Nanobody mutations against transcription elongation factor GreAB

Target, GreAB from Bdellovibrionales (possibly a single domain): MIAFMKKEDLLKKLIQKVTENLESLTQSALDAKAAATDEEAKPENKYDTRALESSYLAEAQSVRVGELKRALHGLQNFQMKNFESIQKIEVGALIEVDVEDLGTRRWFFLPFAGGEKVENVFVVTPEAPLGKKLLGLSVGDVFDHNLQGQMRECEITKVL

Starting nanobody, numbered sequentially along the chain: QVQLQESGGGLVQTGGSLRLSCKASGRSLSDFPMAWSRQAPGKQREFVASIFDFLGNTYYSGSVKGRFTVSRDNAKETVYLQMNDLKPEDSAVYYCAAIDLGVDENKPGLRFYWGRGTQVTVSS

In silico complex, binder last:
């Protein structure tokens, strides 16, 4: 109950943050009027049902927009579930880890929005090197990972 | 696809007010952040105002902040731009845009749907 309510709040804040990032890029595109092509930025004739416009963004920003759009869609449709401490880590887990020399860290194991951080909770995806190590671990398991430039021993202390 | 139709433009004296409307059809207005831009003859299009309903945020260009207000009425599928204290430099064709933030893996950039525009002319 309490763990579910906490994870629900984190998900809402993550959705808000991804949305804010996408709004910021959208606003940058709106401000970058010089990048708009006249053919694609201008309205077509009155009955043109495809008033589609090209992106105003540089190629690298276009990749980032796509990532954010996919993340937002995934987060909005994500089915939250709770874990008991004896369960193995899988997608949807909120994980507490004791990291050598860095103290306690909290990681939200999600299939999207990797690298995002809200309320000192870092999103880890299954495809990331860290995520591949986490998958299938349980409370009490220990592994090594390079964090902040050093190989560090990590112990799983909670799975929620 | 979404179709956008602006209205409410016209001739107004300096210091006057106008209210522009942008009616959406084809898809619900609630599916899109909405924006207003404008283009004066011989000038580049410039951003005026935007409204992002998901979080309730609105944004304004510096030249209109405090004078213009963007709002929406989802029941009427309409976005408004209330323009107060109008100045000759506000004269332009005003365009409404809908911004598709949905997933489209074949087009990674932002997709904009633009209306045809409505002329605003502010006389001295």
């Amino acid at each position: 109950m309490i763990a579910f309510m906490k994870k629900e709040d984190l998900l809402k804040k993550l959705i808000q943050k991804v949305t804010e990032n996408l709004e910021s890029l959208t606003q940058s595109a709106l401000d970058a009027k010089a990048a708009a092509t006249d053919e694609e930025a201008k309205p077509e004739n009155k009955y043109d049902t495809r008033a589609l416009e090209s992106s105003y963004l540089a190629e690298a920003q276009s990749v980032r927009v796509g990532e954010l759009k996919r993340a937002l869609h995934g987060l909005q449709n994500f089915q939250m579930k709770n874990f008991e401490s004896i369960q193995k880590i899988e997608v949807g887990a909120l994980i507490e880890v004791d990291v050598e020399d860095l103290g306690t860290r909290r990681w939200f194991f999600l299939p999207f929005a990797g690298g995002e951080k809200v309320e000192n909770v870092f999103v880890v995806t299954p495809e990331a090197p860290l995520g591949k190590k986490l998958l299938g671990l349980s409370v009490g398991d220990v592994f090594d990972h390079n964090l902040q430039g050093q190989m560090r021993e990590c112990e799983i202390t909670k799975v929620l | 696809q979404v179709q956008l139709q602006e209205s409410g433009g016209g001739l107004v004296q300096t210091g006057g007010s106008l209210r522009l409307s942008c009616k959406a059809s084809g898809r619900s207005l609630s599916d899109f952040p909405m924006a207003w831009s404008r283009q004066a003859p011989g000038k580049q299009r410039e951003f005026v105002a935007s409204i992002f309903d998901f979080l309730g945020n609105t944004y304004y260009s510096g030249s209109v902040k405090g004078r213009f207000t963007v709002s929406r009425d989802n029941a009427k599928e309409t976005v408004y731009l209330q323009m107060n204290d109008l100045k000759p430099e506000d004269s332009a064709v005003y365009y409404c845009a809908a911004i598709d933030l949905g997933v489209d893996e074949n087009k990674p950039g932002l997709r904009f749907y633009w209306g045809r525009g409505t002329q605003v002319t502010v006389s001295s």

All structures and binding effects here come from computation rather than measurement.

The Y59N/G109S/F112Y mutant probably binds less strongly than the starting design, which is the first reference. In that design, Y59 in CDR2 hydrogen-bonds to target E23. In CDR3, G109 grazes target S62 and F112 rests against target A29 and L30. The mutant cannot be placed reliably, so its contacts are unknown, but the shorter asparagine may fail to reach E23.

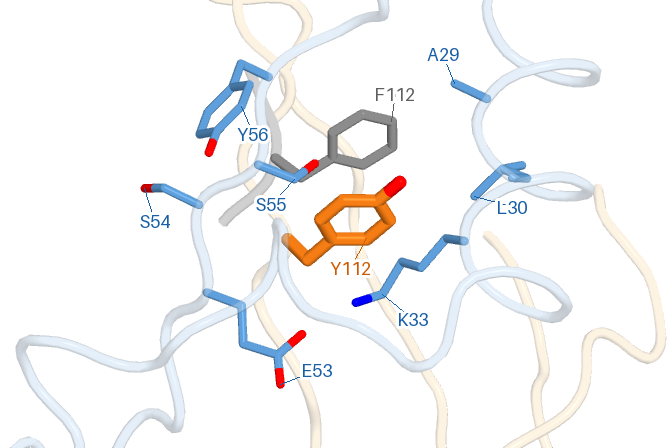
F112Y near target A29, L30 and K33, with the old side chain gray, the new one orange and target residues blue. Only one of the repeated predictions is pictured each time, with dashes for its possible hydrogen bonds; the text counts only contacts that most of the models share.

The F52M/D104V/L110I mutant shows reduced predicted binding and has no dependable binding mode. In the reference, F52 in CDR2 lies against target E23 and T26, L110 in CDR3 meets target T26 and V65, and D104 has no lasting contact. Both substitutions near T26 stay hydrophobic, so shape may matter as well as nonpolar character.

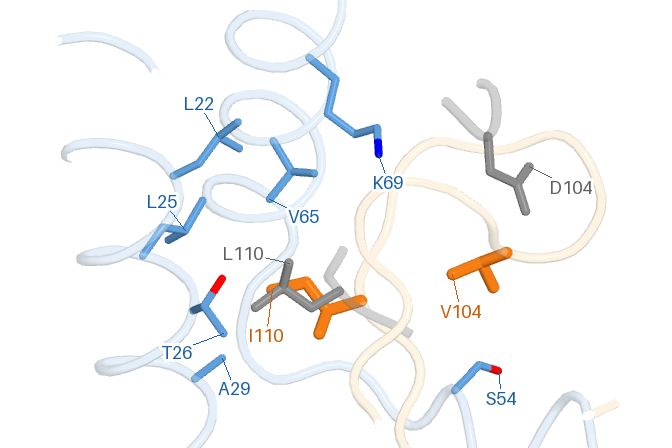
L110I and D104V, with target L22, T26, V65 and K69.

With D100Y, E105D and F112L in CDR3, the nanobody is predicted to be neither appreciably tighter nor weaker, and the reference stays. D100 only brushes target K69, and neither Y100 nor D105 finds a stable partner. L112 keeps target L30 but gives up A29, while binder A35 loses L30. Leucine seems an adequate substitute here, at least in this combination.

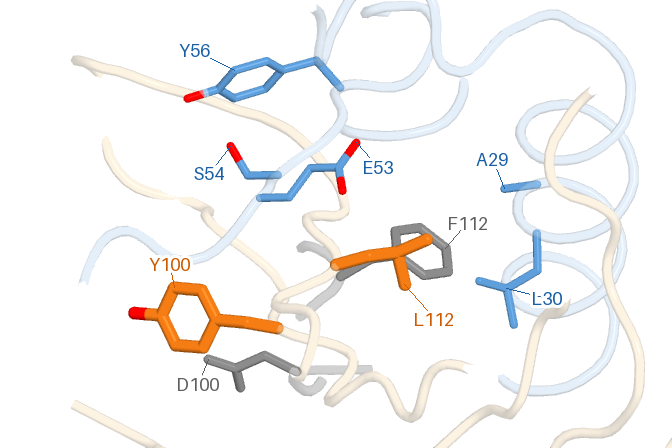
F112L and D100Y, with target A29, L30 and E53.

Grafting A35S, F52Y and Y113P onto the reference loosens its predicted grip and leaves its position uncertain. The first two mutations add hydroxyls where A35 in CDR1 meets target L30 and F52 meets target E23 and T26. Burying a hydroxyl without a partner is costly. Proline also constrains the CDR3 backbone where Y113 contacts target L52.

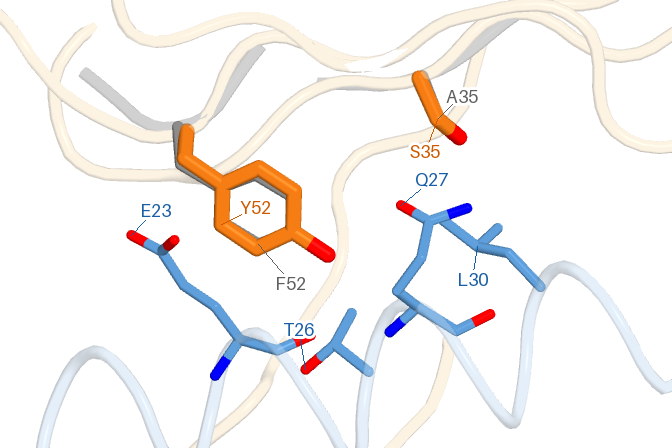
F52Y and A35S overlaid on the reference pose, with target E23, T26, Q27 and L30.

With L101W, V103L and R111Q, all in CDR3, the nanobody is expected to bind more tightly, and this mutant becomes the reference. L101 meets only target L22, whereas W101 spreads across target T19, L22, E23 and L72, hydrogen-bonds to T26 and makes a backbone hydrogen bond to K69. Position 103 moves from target R70 to K69 and L72, and Q111 gives up the arginine's contact with target L52. The pose shifts, and binder K107 and G109 gain backbone hydrogen bonds to K69. Tryptophan plausibly suits this site because its broad ring covers helical surface while offering a hydrogen-bond donor, although its contribution is not isolated.

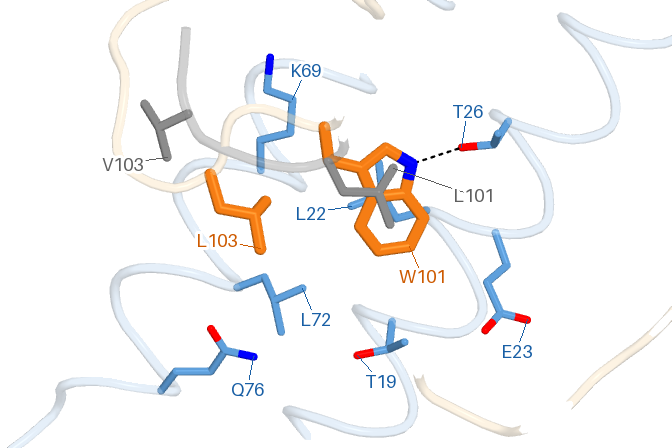
L101W and V103L, with target T19, L22, E23, T26, K69 and L72.

The S50D/L55W/Y59W mutant should bind far less tightly than the reference, and no credible complex emerges. In the reference's CDR2, S50 hydrogen-bonds to target Q27, Y59 leans on Q27, and L55 lies along target Q16, T19, E20 and E23. Aspartate brings negative charge toward an already acidic helix, and the tryptophans may crowd it.

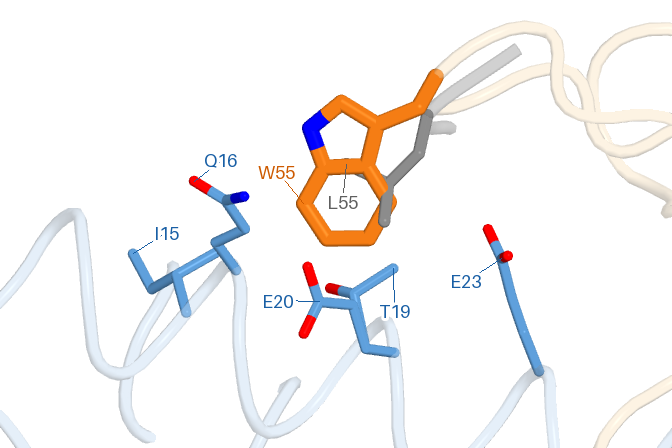
L55W overlaid on the reference pose, with target Q16, T19, E20 and E23.

The N57H/L110H/Y113N mutant probably binds much less strongly, and its placement is unresolved. N57 in CDR2 hydrogen-bonds to target E23, while Y113 has no persistent contact in this reference. Histidine may disturb that bond at 57, and at 110 it puts a polar ring where leucine meets target T26 and V65.

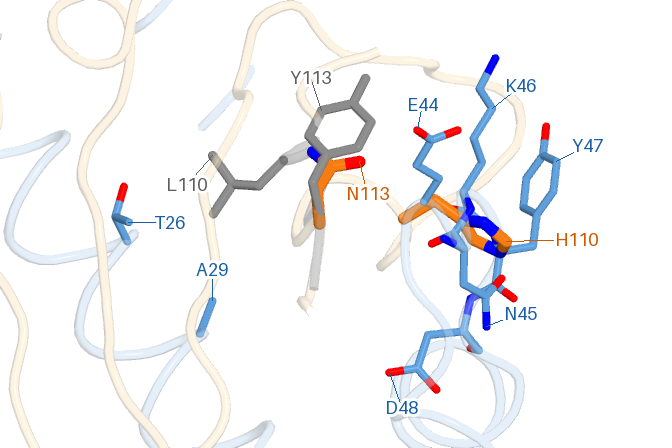
L110H and Y113N overlaid on the reference pose, with target T26, A29 and Y47.

The I99G/L103I/Y113R mutant shows sharply reduced predicted binding, with no trustworthy pose. Glycine removes the CDR3 side chain that covers target T26 and L30 and may make the loop too flexible. Isoleucine branches closer to the backbone than L103, possibly fitting less well against target K69 and L72. R113 replaces a tyrosine that is not engaged.

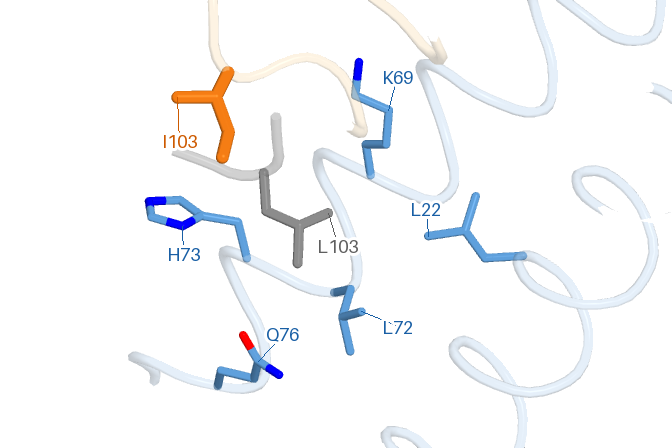
L103I overlaid on the reference pose, with target K69, L72 and H73.

Once F54L, D104K and P108T are introduced, the nanobody becomes a tighter predicted binder and the new reference. L54 in CDR2 keeps the phenylalanine's contact with target T19, and K104 loses the aspartate's faint contact with target H73. P108 only skims target K69, whereas T108 sits against target S62 and forms a backbone-to-backbone hydrogen bond with G66. Replacing proline frees a backbone NH and relaxes the loop, which may help. As the pose shifts, Y59 regains its bond to target E23 and L103 trades target L72 for R70, while W101 and K107 lose their backbone bonds to K69.

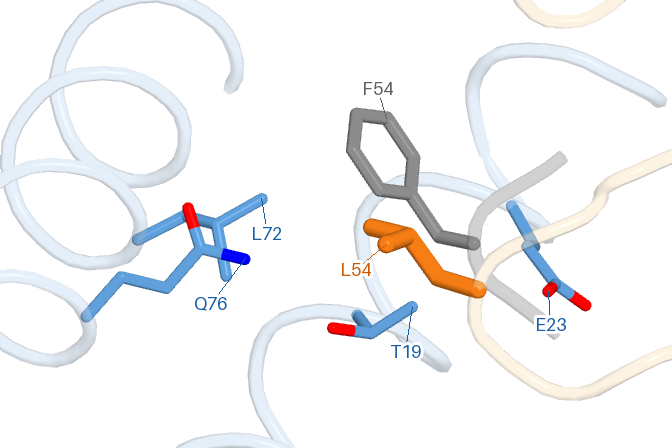
F54L, with target T19, E23, L72 and Q76.

Grafting P33A, D53P and N57S onto the reference improves its predicted grip, and all three are carried forward. A33 in CDR1 and P53 in CDR2 lightly touch target T26 and E23 respectively, where their predecessors have no regular contact. S57 preserves the hydrogen bond to E23. Elsewhere, L54 reaches target L72 and D100 gains a backbone hydrogen bond to target K69. The benefit may be indirect, through loop shape or the removal of a negative charge near E23.

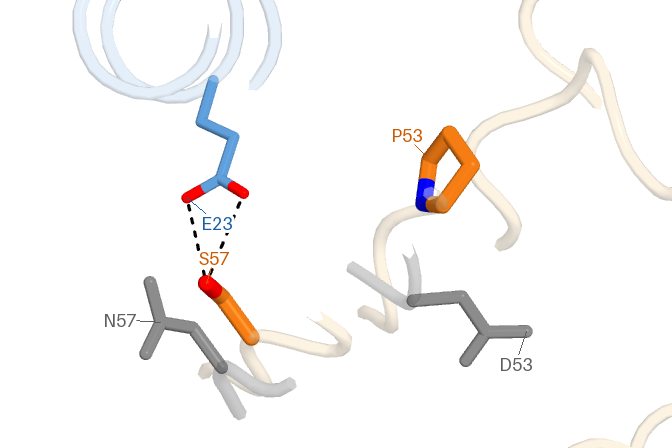
N57S and D53P, with target E23.

With W101A, G109I and F112M, the nanobody is expected to bind far more loosely. A101 makes only a backbone hydrogen bond to target K69, losing the tryptophan's broad coverage and its bond to T26. I109 exchanges glycine's backbone bond to K69 for contact with target S55 and Y56. M112 keeps target L30 and K33, loses A29 and forms a backbone bond with E53. The pose shifts, and binder R45 forms a salt bridge with target E53, but A35, L54 and Y59 lose contacts. The new interactions apparently cannot make up for the old ones.

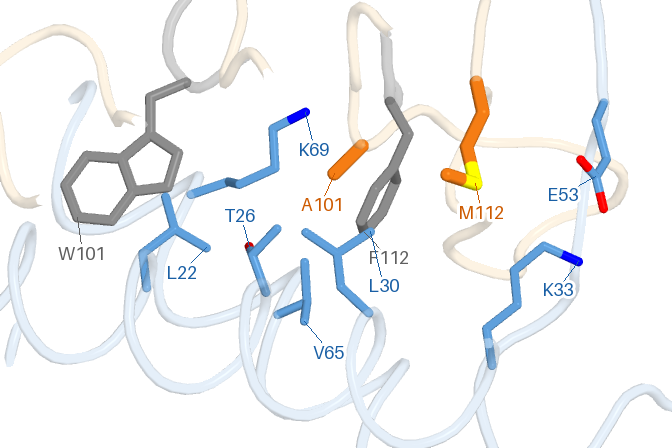
F112M and W101A, with target L22, T26, L30, K33, E53 and K69.

The L55G/G102E/L103Q mutant should bind much less tightly than the reference. G55 loses leucine's hold on target Q16 and T19. G102 makes a backbone hydrogen bond to target K69, but E102 merely grazes that lysine despite its opposite charge. Q103 also only grazes it, whereas L103 lies against target K69, R70 and H73. Lysine and arginine have long hydrocarbon stems, which may explain why leucine suits this basic patch.

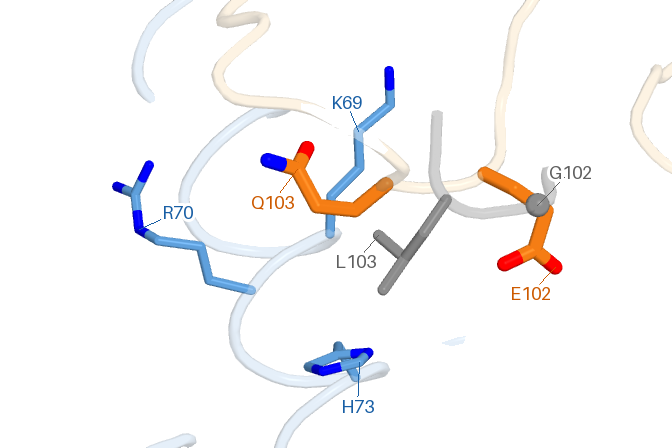
L103Q and G102E, with target K69, R70 and H73.

The F52L/Y59I/L110A mutant probably binds far less strongly, and cannot be positioned with confidence. It removes the F52 ring from target E23, T26 and Q27, along with the Y59 ring and hydroxyl that engage Q27 and E23. Alanine at 110 likely leaves a gap beside target T26 and V65.

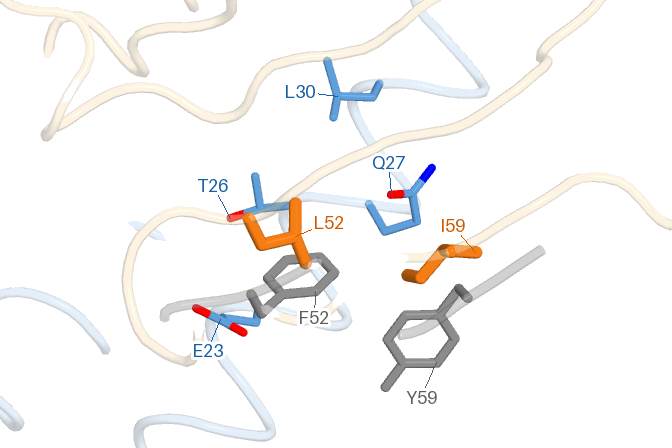
F52L and Y59I, with target E23, T26, Q27 and L30.

The W101L/G102S/T108P mutant shows reduced predicted binding. S102 retains the backbone bond to target K69, and P108 touches target S62 lightly, as T108 does in this reference. L101, however, contacts only target T26, without the hydrogen bond. L54 also loses target L72, and Y59 its bond to target E23. With the other two sites so little changed in their contacts, the missing tryptophan is the likeliest cause.

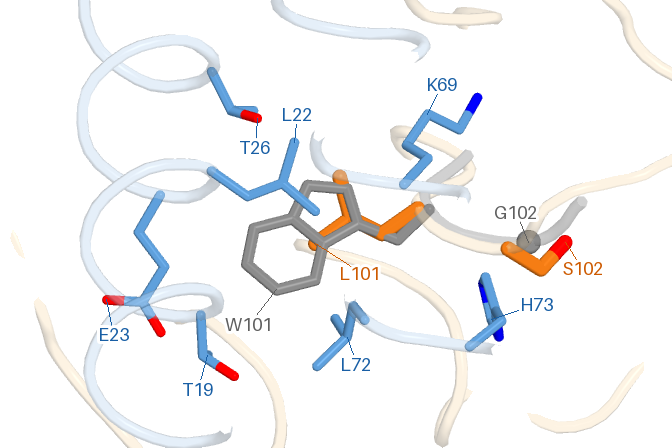
W101L and G102S, with target T19, L22, E23, T26, K69 and L72.

Once L103Q, T108N and L110I are introduced, the nanobody becomes a weaker predicted binder. N108 settles against target S62 and V63, I110 keeps target T26 and V65 and adds L57, and G109 gains a backbone bond with target S62. On the other hand, Q103 has no lasting contact and L55 loses target Q16. The gains seem not to offset losing leucine from target K69, R70 and H73.

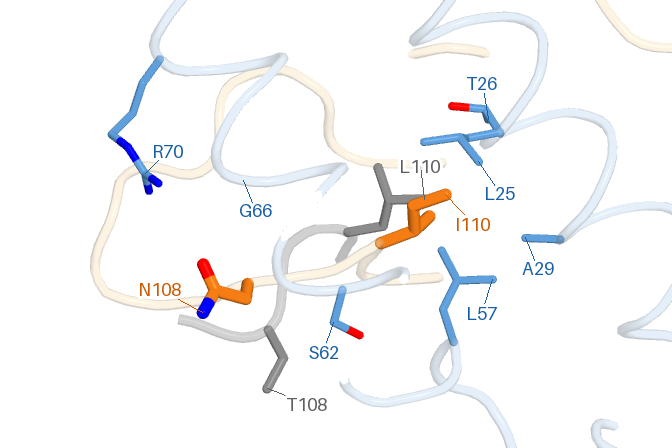
L110I and T108N, with target T26, L57, S62 and G66.

Grafting F52L, I99R and T108Y onto the reference greatly loosens its predicted grip and yields no reliable pose. The F52 ring is again removed from target E23, T26 and Q27. Arginine puts a long, charged side chain where I99 covers target T26 and L30, and tyrosine adds bulk near target S62. Any of these could be responsible.

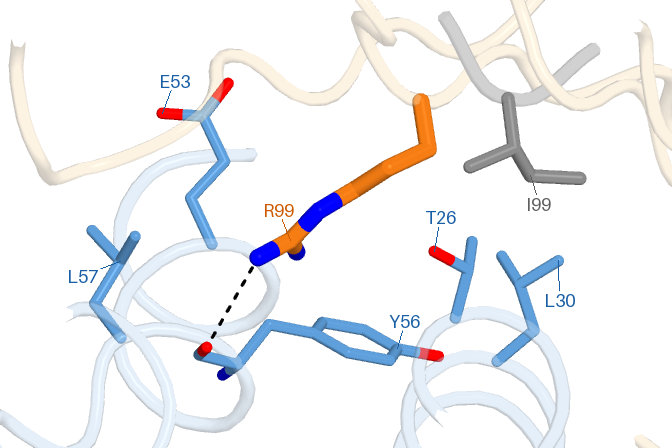
I99R overlaid on the reference pose, with target T26, L30 and E53.

The best design overall carries P33A, D53P, F54L, N57S, L101W, V103L, D104K, P108T and R111Q. It is predicted to bind far better than the starting nanobody, with moderate confidence in the modelled interface.

Final sequence: QVQLQESGGGLVQTGGSLRLSCKASGRSLSDFAMAWSRQAPGKQREFVASIFPLLGSTYYSGSVKGRFTVSRDNAKETVYLQMNDLKPEDSAVYYCAAIDWGLKENKTGLQFYWGRGTQVTVSS

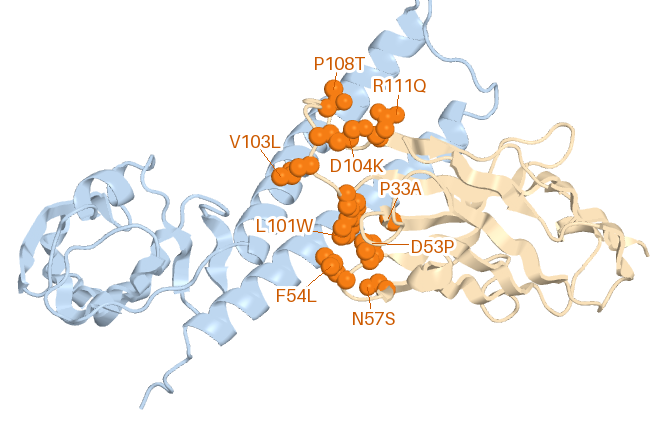
The final complex, with the target pale blue, the nanobody pale orange and side chains that differ from the start as orange spheres.

The predictions favor a binder that covers two helical stretches of the target, Q16 to K33 and V65 to H73. Because mutations are tested in groups, preferences at single positions remain inferences. In CDR3, they point to tryptophan at 101, spanning both stretches and hydrogen-bonding to target T26, and leucine at 103 against target K69, R70 and H73. Hydrophobic I99, L110 and F112 cover the surface around target T26, L30 and V65, with leucine apparently tolerated at 112. The backbone at binder positions 100, 102 and 109 hydrogen-bonds to target K69, with small residues favored at the last two.

In CDR2, the predictions favor phenylalanine at 52, leucines at 54 and 55 beside target T19, and hydrogen-bonding side chains for target Q27 (S50) and E23 (S57 and Y59). They argue against shrinking 101, making 103 polar, putting glycine or arginine at 99, replacing F52 or Y59, and adding bulk or negative charge where CDR2 meets the acidic helix.